Recognition of a DUF6188 family protein by a minibinder

The target was a DUF6188 family protein from Planococcaceae.

Target sequence: MTEQKYIQQLLEVCCLHQTIDSLHFWGPAYELSCDNSFYEEVRLTVEGAFELVQNEETTYVTPETSEKIVYLITLARRKISSVQLVEPNNLLLTFGSGLKLKVIGDNGPFESWQLKAKAEDDQILIVAGPGEQLSLFK

Starting binder sequence: MDISEELIEAIGELGRVIDRFNDPEKLEEIAERLRPFLIELVAELKEEEEESGKLATISIEFFDDDDGEIVEIEIETPDDDDRRRRRR

Modelled complex:
Amino acid sequence: MTEQKYIQQLLEVCCLHQTIDSLHFWGPAYELSCDNSFYEEVRLTVEGAFELVQNEETTYVTPETSEKIVYLITLARRKISSVQLVEPNNLLLTFGSGLKLKVIGDNGPFESWQLKAKAEDDQILIVAGPGEQLSLFK
Amino acid sequence: MDISEELIEAIGELGRVIDRFNDPEKLEEIAERLRPFLIELVAELKEEEEESGKLATISIEFFDDDDGEIVEIEIETPDDDDRRRRRR
Repeated sequence: MTEQKYIQQLLEVCCLHQTIDSLHFWGPAYELSCDNSFYEEVRLTVEGAFELVQNEETTYVTPETSEKIVYLITLARRKISSVQLVEPNNLLLTFGSGLKLKVIGDNGPFESWQLKAKAEDDQILIVAGPGEQLSLFK
Repeated sequence: MDISEELIEAIGELGRVIDRFNDPEKLEEIAERLRPFLIELVAELKEEEEESGKLATISIEFFDDDDGEIVEIEIETPDDDDRRRRRR
């Protein structure tokens, strides 16, 4: 099994059918959190650009946008129906009724996104970094 | 930092409507109604950063209890006074 396929499976374990129960915003970054039966805490932190698809219309939001909360508040309490890595390191989250969040993996010289999942005896960190880097730490 | 009760209730209403309807057109309408309050929240964040000289965080957390949904909203700064922290 390739590392990318393994990472895709971990993203599914962490995110599928989980409800976003908190949102956090600081500087250029935001964080979406949920929990599930395997990990007590799953956090997706994003500094990169994103696309929000609503009612088949796509809005592109840059990392420099100061009011990201205006776009992302619609994700509150939404259940994740799919999670997919889409090359190059884009992260696509689908919610019901055609709502989608696509995190853009390319953030120039900076990381775009991290997913951290924590349980009592298990932790993982997935990082989408510069140069199409995708790293898994345990 | 005090966050208006109207904003807290509006975000809580958004969470409850999302659970019941899952209708993207209604979600967009609710988000547009929230827009001026969210812009004000960001303005309060920026004022806190200017006053403290530190990066601040807006946190919105949703909880369920027996009587319904609870929403907590907070603006936090890292504690730079000898690295000790207090939260509000």

All structures and effects described here came from computational prediction, and none was confirmed by experiment.

Introduced into the starting design, which served as the baseline, Glu76Val and Arg86Phe did not appreciably alter predicted binding. Neither binder position, one in the second strand and one in the last helix, made lasting contact with the target before or after. The replacements were not kept.

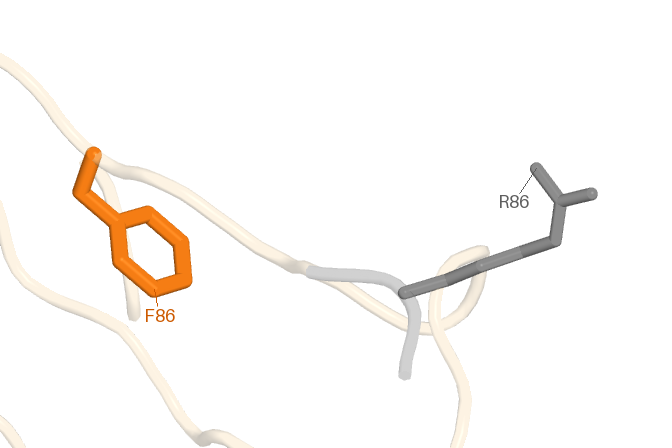
Arg86Phe, with the old binder overlaid on the new pose and no target residue near enough to draw; close-ups show old side chains in gray, new ones in orange and target residues in blue. The close-ups each come from a single predicted structure, whose polar contacts are dashed; a bond that most other predictions lack is treated as absent in the text.

Following Ile39Glu and Glu61Leu, the binder was predicted to bind far less tightly. Position 39, in its second helix, now placed a negative charge near the target's Glu67, where repulsion was likely. In its first strand, Glu61 had rested against the target's Ser22 and His24, whereas leucine only grazed Asp21 and Ser22. Either change could have been costly, and both were dropped.

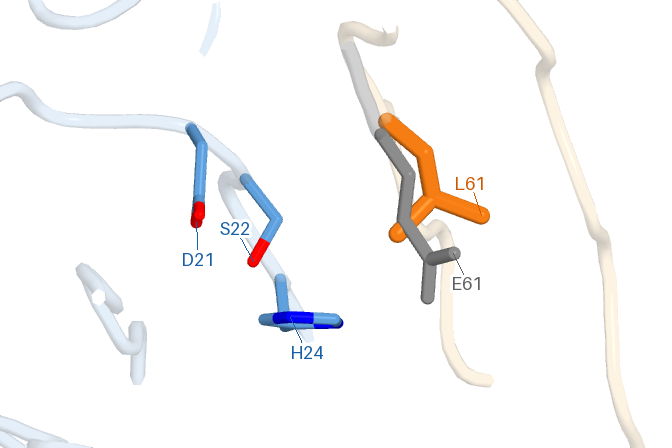
Glu61Leu beside target Asp21, Ser22 and His24.

The Asp19Val, Phe62Tyr mutant behaved in the model as a severely compromised binder and was set aside. Valine removed the salt bridge from the binder's first helix to the target's Arg77. Tyrosine kept the backbone hydrogen bond of Phe62 to the target's Asp21 and its packing against Asp21, Ala76 and Arg77. The lost charge pair was the more visible defect, although the added hydroxyl may also have fitted poorly.

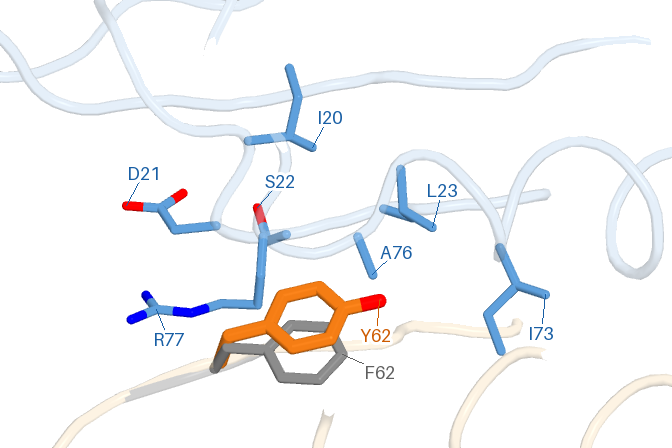
Phe62Tyr among target residues including Asp21, Ala76 and Arg77.

With Phe62Gln and Asp64Gln, the binder was a far weaker predicted hit than the baseline. The model could not place it reliably, so the new contacts were unknown. The discarded mutant lacked both the aromatic ring at 62 and the carboxylate at 64, which had formed another salt bridge with the target's Arg77.

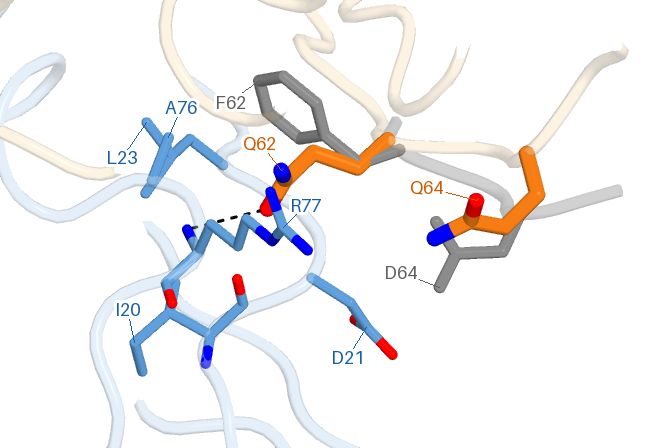
Phe62Gln and Asp64Gln with target residues including Asp21, Ala76 and Arg77.

Leu38Phe and Lys46Val were made in the binder's second helix, and the outcome was a decline in predicted binding. Like leucine, phenylalanine lay against the target's helical Ile69, Val70 and Ile73, so its extra bulk reached no new partner. Valine, unable to donate a side-chain hydrogen bond, lost the one from Lys46 to the target's Ser66. The baseline stood.

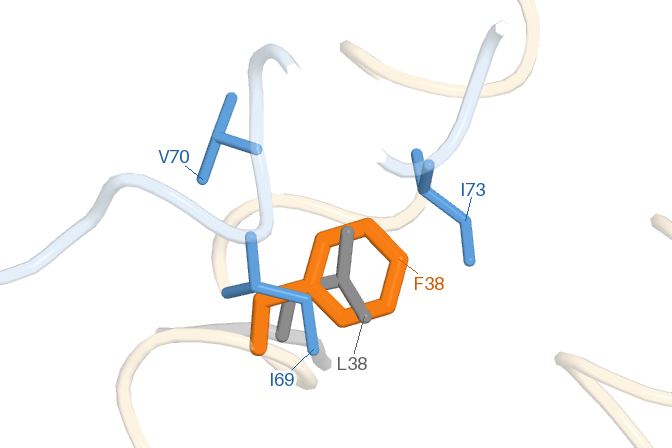
Leu38Phe against target Ile69, Val70 and Ile73.

With Val42Ile and Ile60Leu in place, the binder was expected to bind much worse. Ile42 still met the target's Glu67. Leu60 retained the backbone hydrogen bond to the target's Leu23 and extended its packing from Ile69 to Leu23 and Ile73. The binder's first helix, however, lost contacts with Ile73 and Arg78 and its salt bridge to Arg77. These conservative replacements may have disturbed how that helix sat, and they were rejected.

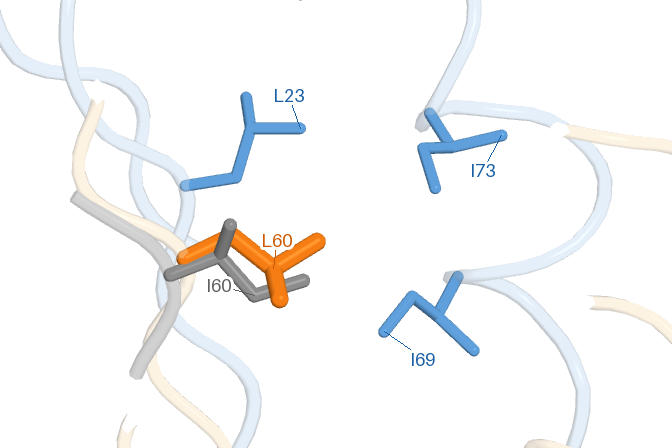
Ile60Leu near target Leu23, Ile69 and Ile73.

Swapped into the baseline's second helix, Ala31Ser and Leu41Tyr greatly impaired predicted binding. Serine, like alanine, only brushed the target's Thr74, while tyrosine gave up a marginal contact with the target's Ile69. Such small contact changes did not explain the size of the loss. Neither replacement was retained.

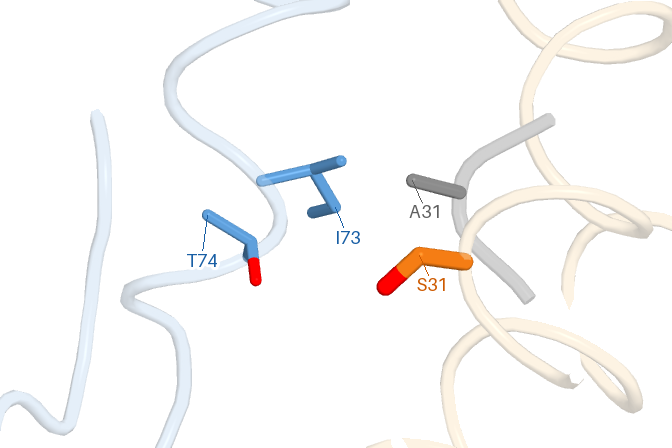
Ala31Ser near target Ile73 and Thr74.

After Val42His and Phe62Leu, the binder was computed to hold the target less tightly. Position 42 shifted its contact from the target's Glu67 to Ser66. Leu62 kept the backbone bond and the same packing partners as phenylalanine, but may have filled the space less fully than a flat ring. The two effects could not be separated, and the mutant was dropped.

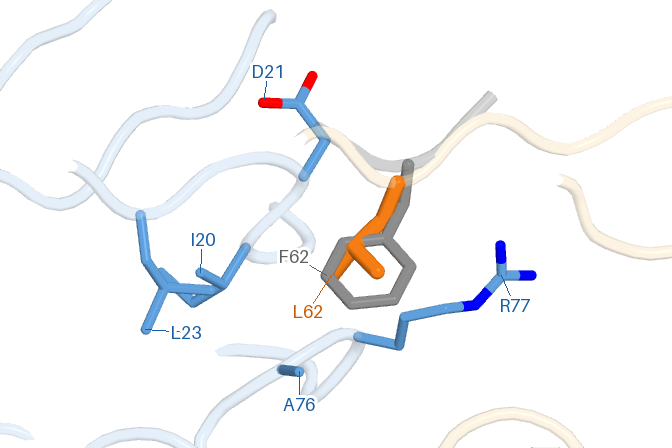
Phe62Leu among target residues including Asp21, Ala76 and Arg77.

The Leu38Ile, Lys46Thr mutant was modelled as a poorer binder. Isoleucine, which branches closer to the backbone than leucine, reached the target's Ile69 and Val70 but missed Ile73. Threonine lost the hydrogen bond to Ser66. A new salt bridge from the binder's Arg35 to the target's Glu67 apparently did not compensate, and the baseline was unchanged.

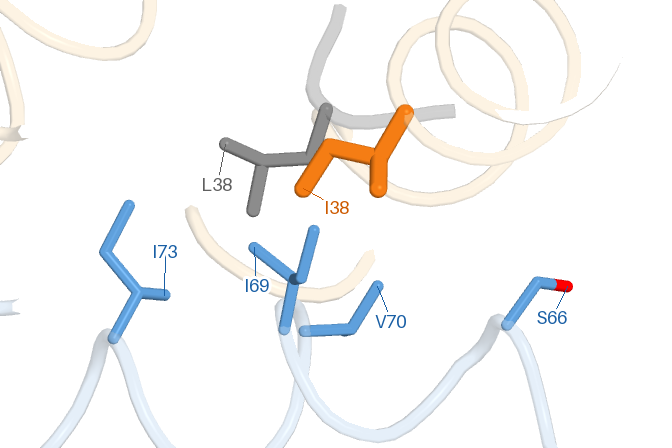
Leu38Ile near target Ser66, Ile69, Val70 and Ile73.

The binder carrying Val42Arg and Phe62Arg was a much weaker hit in the prediction and was discarded. No dependable arrangement of the complex emerged. Both replacements put charge at hydrophobic binder positions, and an arginine at 62 would presumably have faced the like charge of the target's Arg77.

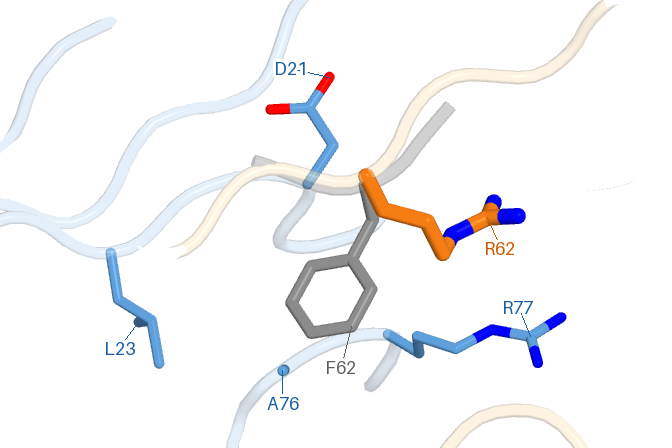
Phe62Arg with target Asp21, Leu23, Ala76 and Arg77.

Leu38Trp and Ile58Ala were introduced together, and the result was a steep fall in predicted binding. The binder's placement was too uncertain for contacts to be read. Tryptophan may have crowded the target's helix, while alanine removed most of a first-strand side chain that had leaned on the target's Phe25. Neither went forward.

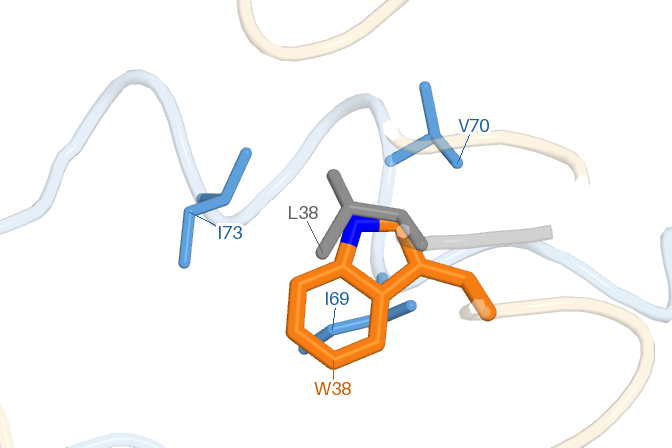
Leu38Trp with target Ile69, Val70 and Ile73.

Bearing Leu14Phe and Leu55Val, the binder was expected to bind about as well as the baseline. Phenylalanine, in the first helix, lost leucine's contact with the target's Ile73, while valine, in a loop, preserved the contact with the target's Trp26. This suggested that the Leu14 contact was dispensable and that a smaller side chain sufficed at 55. The baseline was retained.

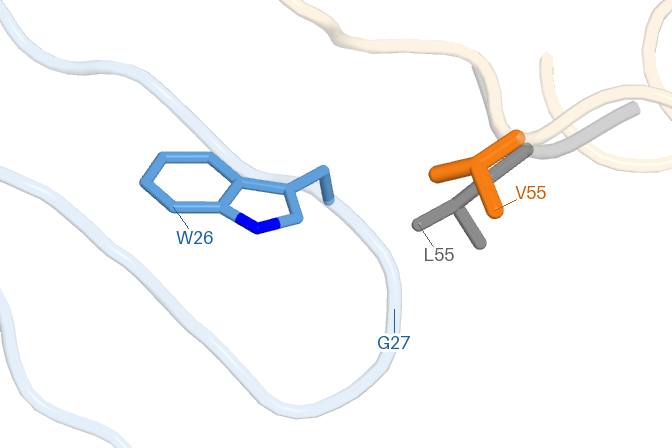
Leu55Val beside target Trp26 and Gly27.

Placed in the baseline, Asp19Val and Ile58Phe sharply reduced predicted binding. Phe58 maintained the backbone bond and packing with the target's Phe25 and also reached Ile69, but Val19 forfeited the salt bridge to Arg77. Both mutants containing Asp19Val had thus fared very poorly, which implicated that charge pair without isolating it. This one was also dropped.

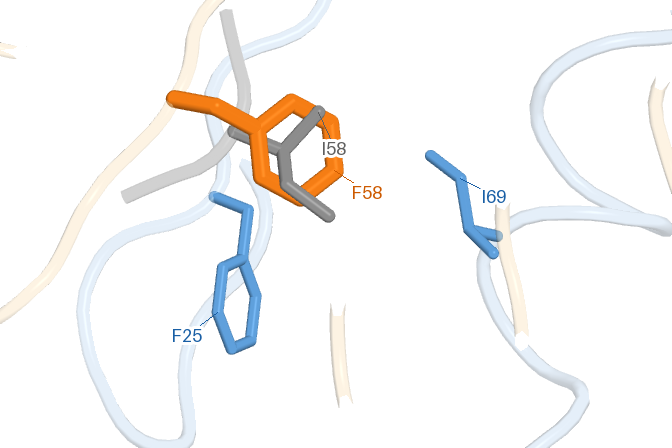
Ile58Phe near target Phe25 and Ile69.

Following Phe63Tyr and Glu69Phe, the binder was predicted to bind much more loosely. Its residue 63 had no persistent target contact in either form. Phe69, in its second strand, still lay against the target's Arg77 but could not reproduce glutamate's salt bridge. The binder shifted on the target and lost the Asp19 bridge too, suggesting that these charges helped fix its position. The mutant was rejected.

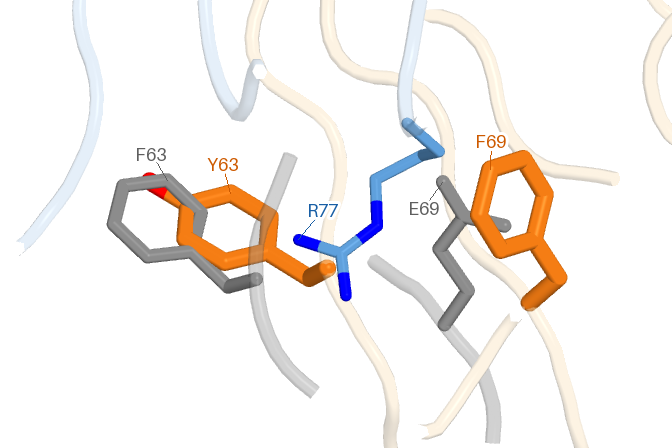
Glu69Phe and Phe63Tyr, shown with target Arg77.

The Leu14Tyr, Ala31Gln mutant behaved in the model as an improved binder. Tyrosine kept the contact with the target's Ile73, added one with Thr74 and hydrogen-bonded to the Thr74 backbone. Where alanine had scarcely reached Thr74, glutamine settled against it and hydrogen-bonded to the target's Gln54 and the backbone of Val70. Long side chains with polar tips seemed to reach partners unavailable to the earlier Phe14 or Ser31, although the credit could not be divided. This mutant became the baseline.

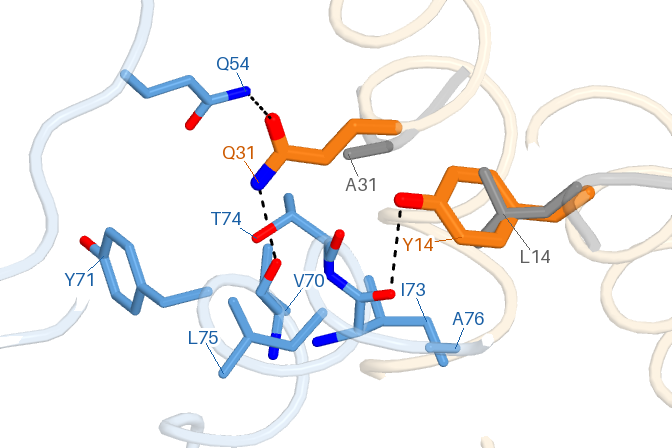
Leu14Tyr and Ala31Gln with target residues including Gln54, Val70, Ile73 and Thr74.

With Asn22His and Arg35Phe, the binder was a weaker predicted hit than the new baseline. Histidine, in the loop after the first helix, lost asparagine's hydrogen bond to the target's Arg78. Phe35 touched the target's Val70 as arginine had, but the binder's nearby Gln31 lost its hydrogen bonds and its contact with Thr74. These polar losses offered a likely explanation, and the pair was not kept.

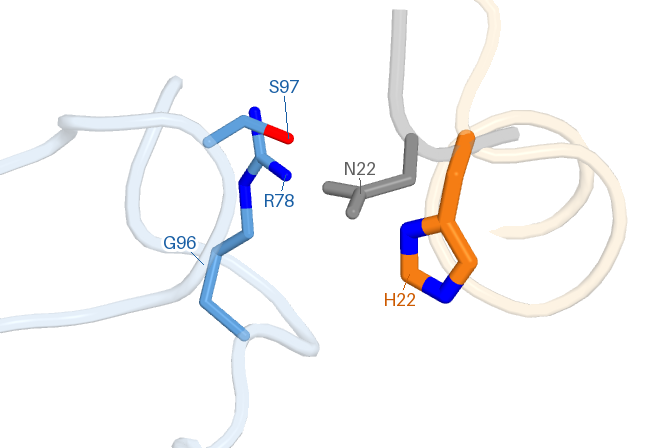
Asn22His near target Arg78, Gly96 and Ser97.

Leu38Pro and Arg84Thr were made, and the outcome was a large decline in computed binding. Binder position 84 stayed clear of the target. Proline retained contact with the target's Ile69 and Val70 but not Ile73 and, lacking an amide hydrogen, probably strained the binder's second helix. Both replacements were discarded.

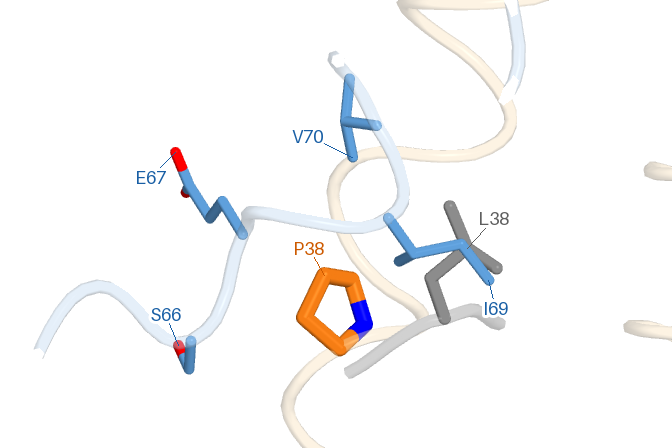
Leu38Pro, with the old binder overlaid on the new pose, near target Ser66, Glu67, Ile69 and Val70.

With Gly15Leu and Ser59His in place, the binder was expected to bind better. Glycine, in the first helix, had been only marginally in touch with the target's Arg77; leucine, which also tends to favor helices, supplied a hydrophobic contact with Ile73. His59, like serine, hydrogen-bonded to the target's His24, but also packed against it. The binder's Ile18 and Phe21 gained backbone hydrogen bonds to the target's Arg78, although Tyr14 no longer rested against Thr74. Either replacement or both could have helped, and the pair joined the baseline.

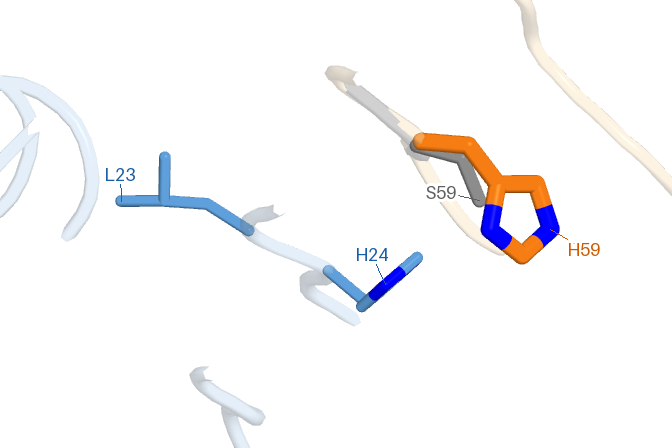
Ser59His beside target Leu23 and His24.

Swapped into this baseline, Leu38Trp and Ile58Leu greatly weakened predicted binding. Leu58 preserved both interactions with the target's Phe25, but Trp38 lost Val70 while keeping Ile69 and Ile73. The binder's Leu15 also lost Ile73, and Ile18 its backbone bond to Arg78. The bulky indole may have displaced the first helix, though leucine at 58 could have contributed. Neither replacement was adopted.

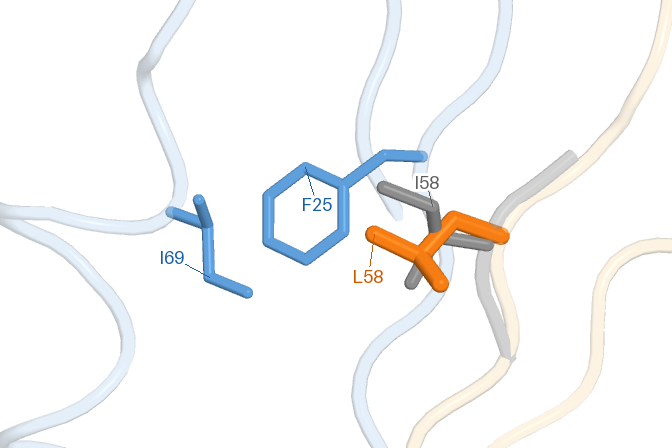
Ile58Leu near target Phe25 and Ile69.

The best design overall carried Leu14Tyr, Gly15Leu, Ala31Gln and Ser59His. It was predicted to bind far better than the starting design, with a confidently modelled interface.

Final binder sequence: MDISEELIEAIGEYLRVIDRFNDPEKLEEIQERLRPFLIELVAELKEEEEESGKLATIHIEFFDDDDGEIVEIEIETPDDDDRRRRRR

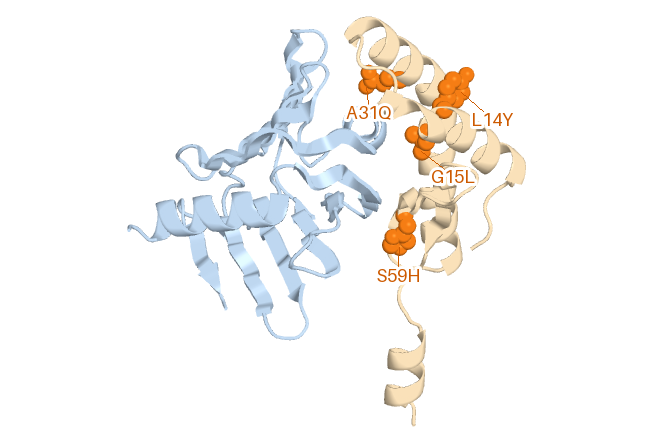
The final complex, with the target in pale blue, the binder in pale orange and side chains that differ from the start as orange spheres.

Because replacements came in pairs, the preferences at single positions remained inferences. The predictions favored a binder strand paired with the target's, through backbone hydrogen bonds from Ile58, Ile60 and Phe62 to the target's Phe25, Leu23 and Asp21, respectively. Those three binder side chains were best left hydrophobic and unchanged in shape, with His59 and Glu61 meeting the target's His24. The target's Ile69, Val70 and Ile73 suited medium-sized aliphatic partners: leucine at binder position 38 reached all three, and leucine at 15 added to the cover of Ile73.

Around this core, the predictions favored acidic residues at binder positions 19 and 69 for the target's Arg77, asparagine at 22 for Arg78 and Ser97, and glutamine at 31 for Gln54 and the Val70 backbone. Tyr14 arrived in an improved mutant but was not among the final interface's steady contacts. The changes to avoid, on this computed evidence, were removing the acids near the target's Arg77, placing an acid beside its Glu67, exchanging the binder's Phe62, especially for a polar or charged residue, and putting an aromatic, β-branched or helix-breaking residue at binder position 38.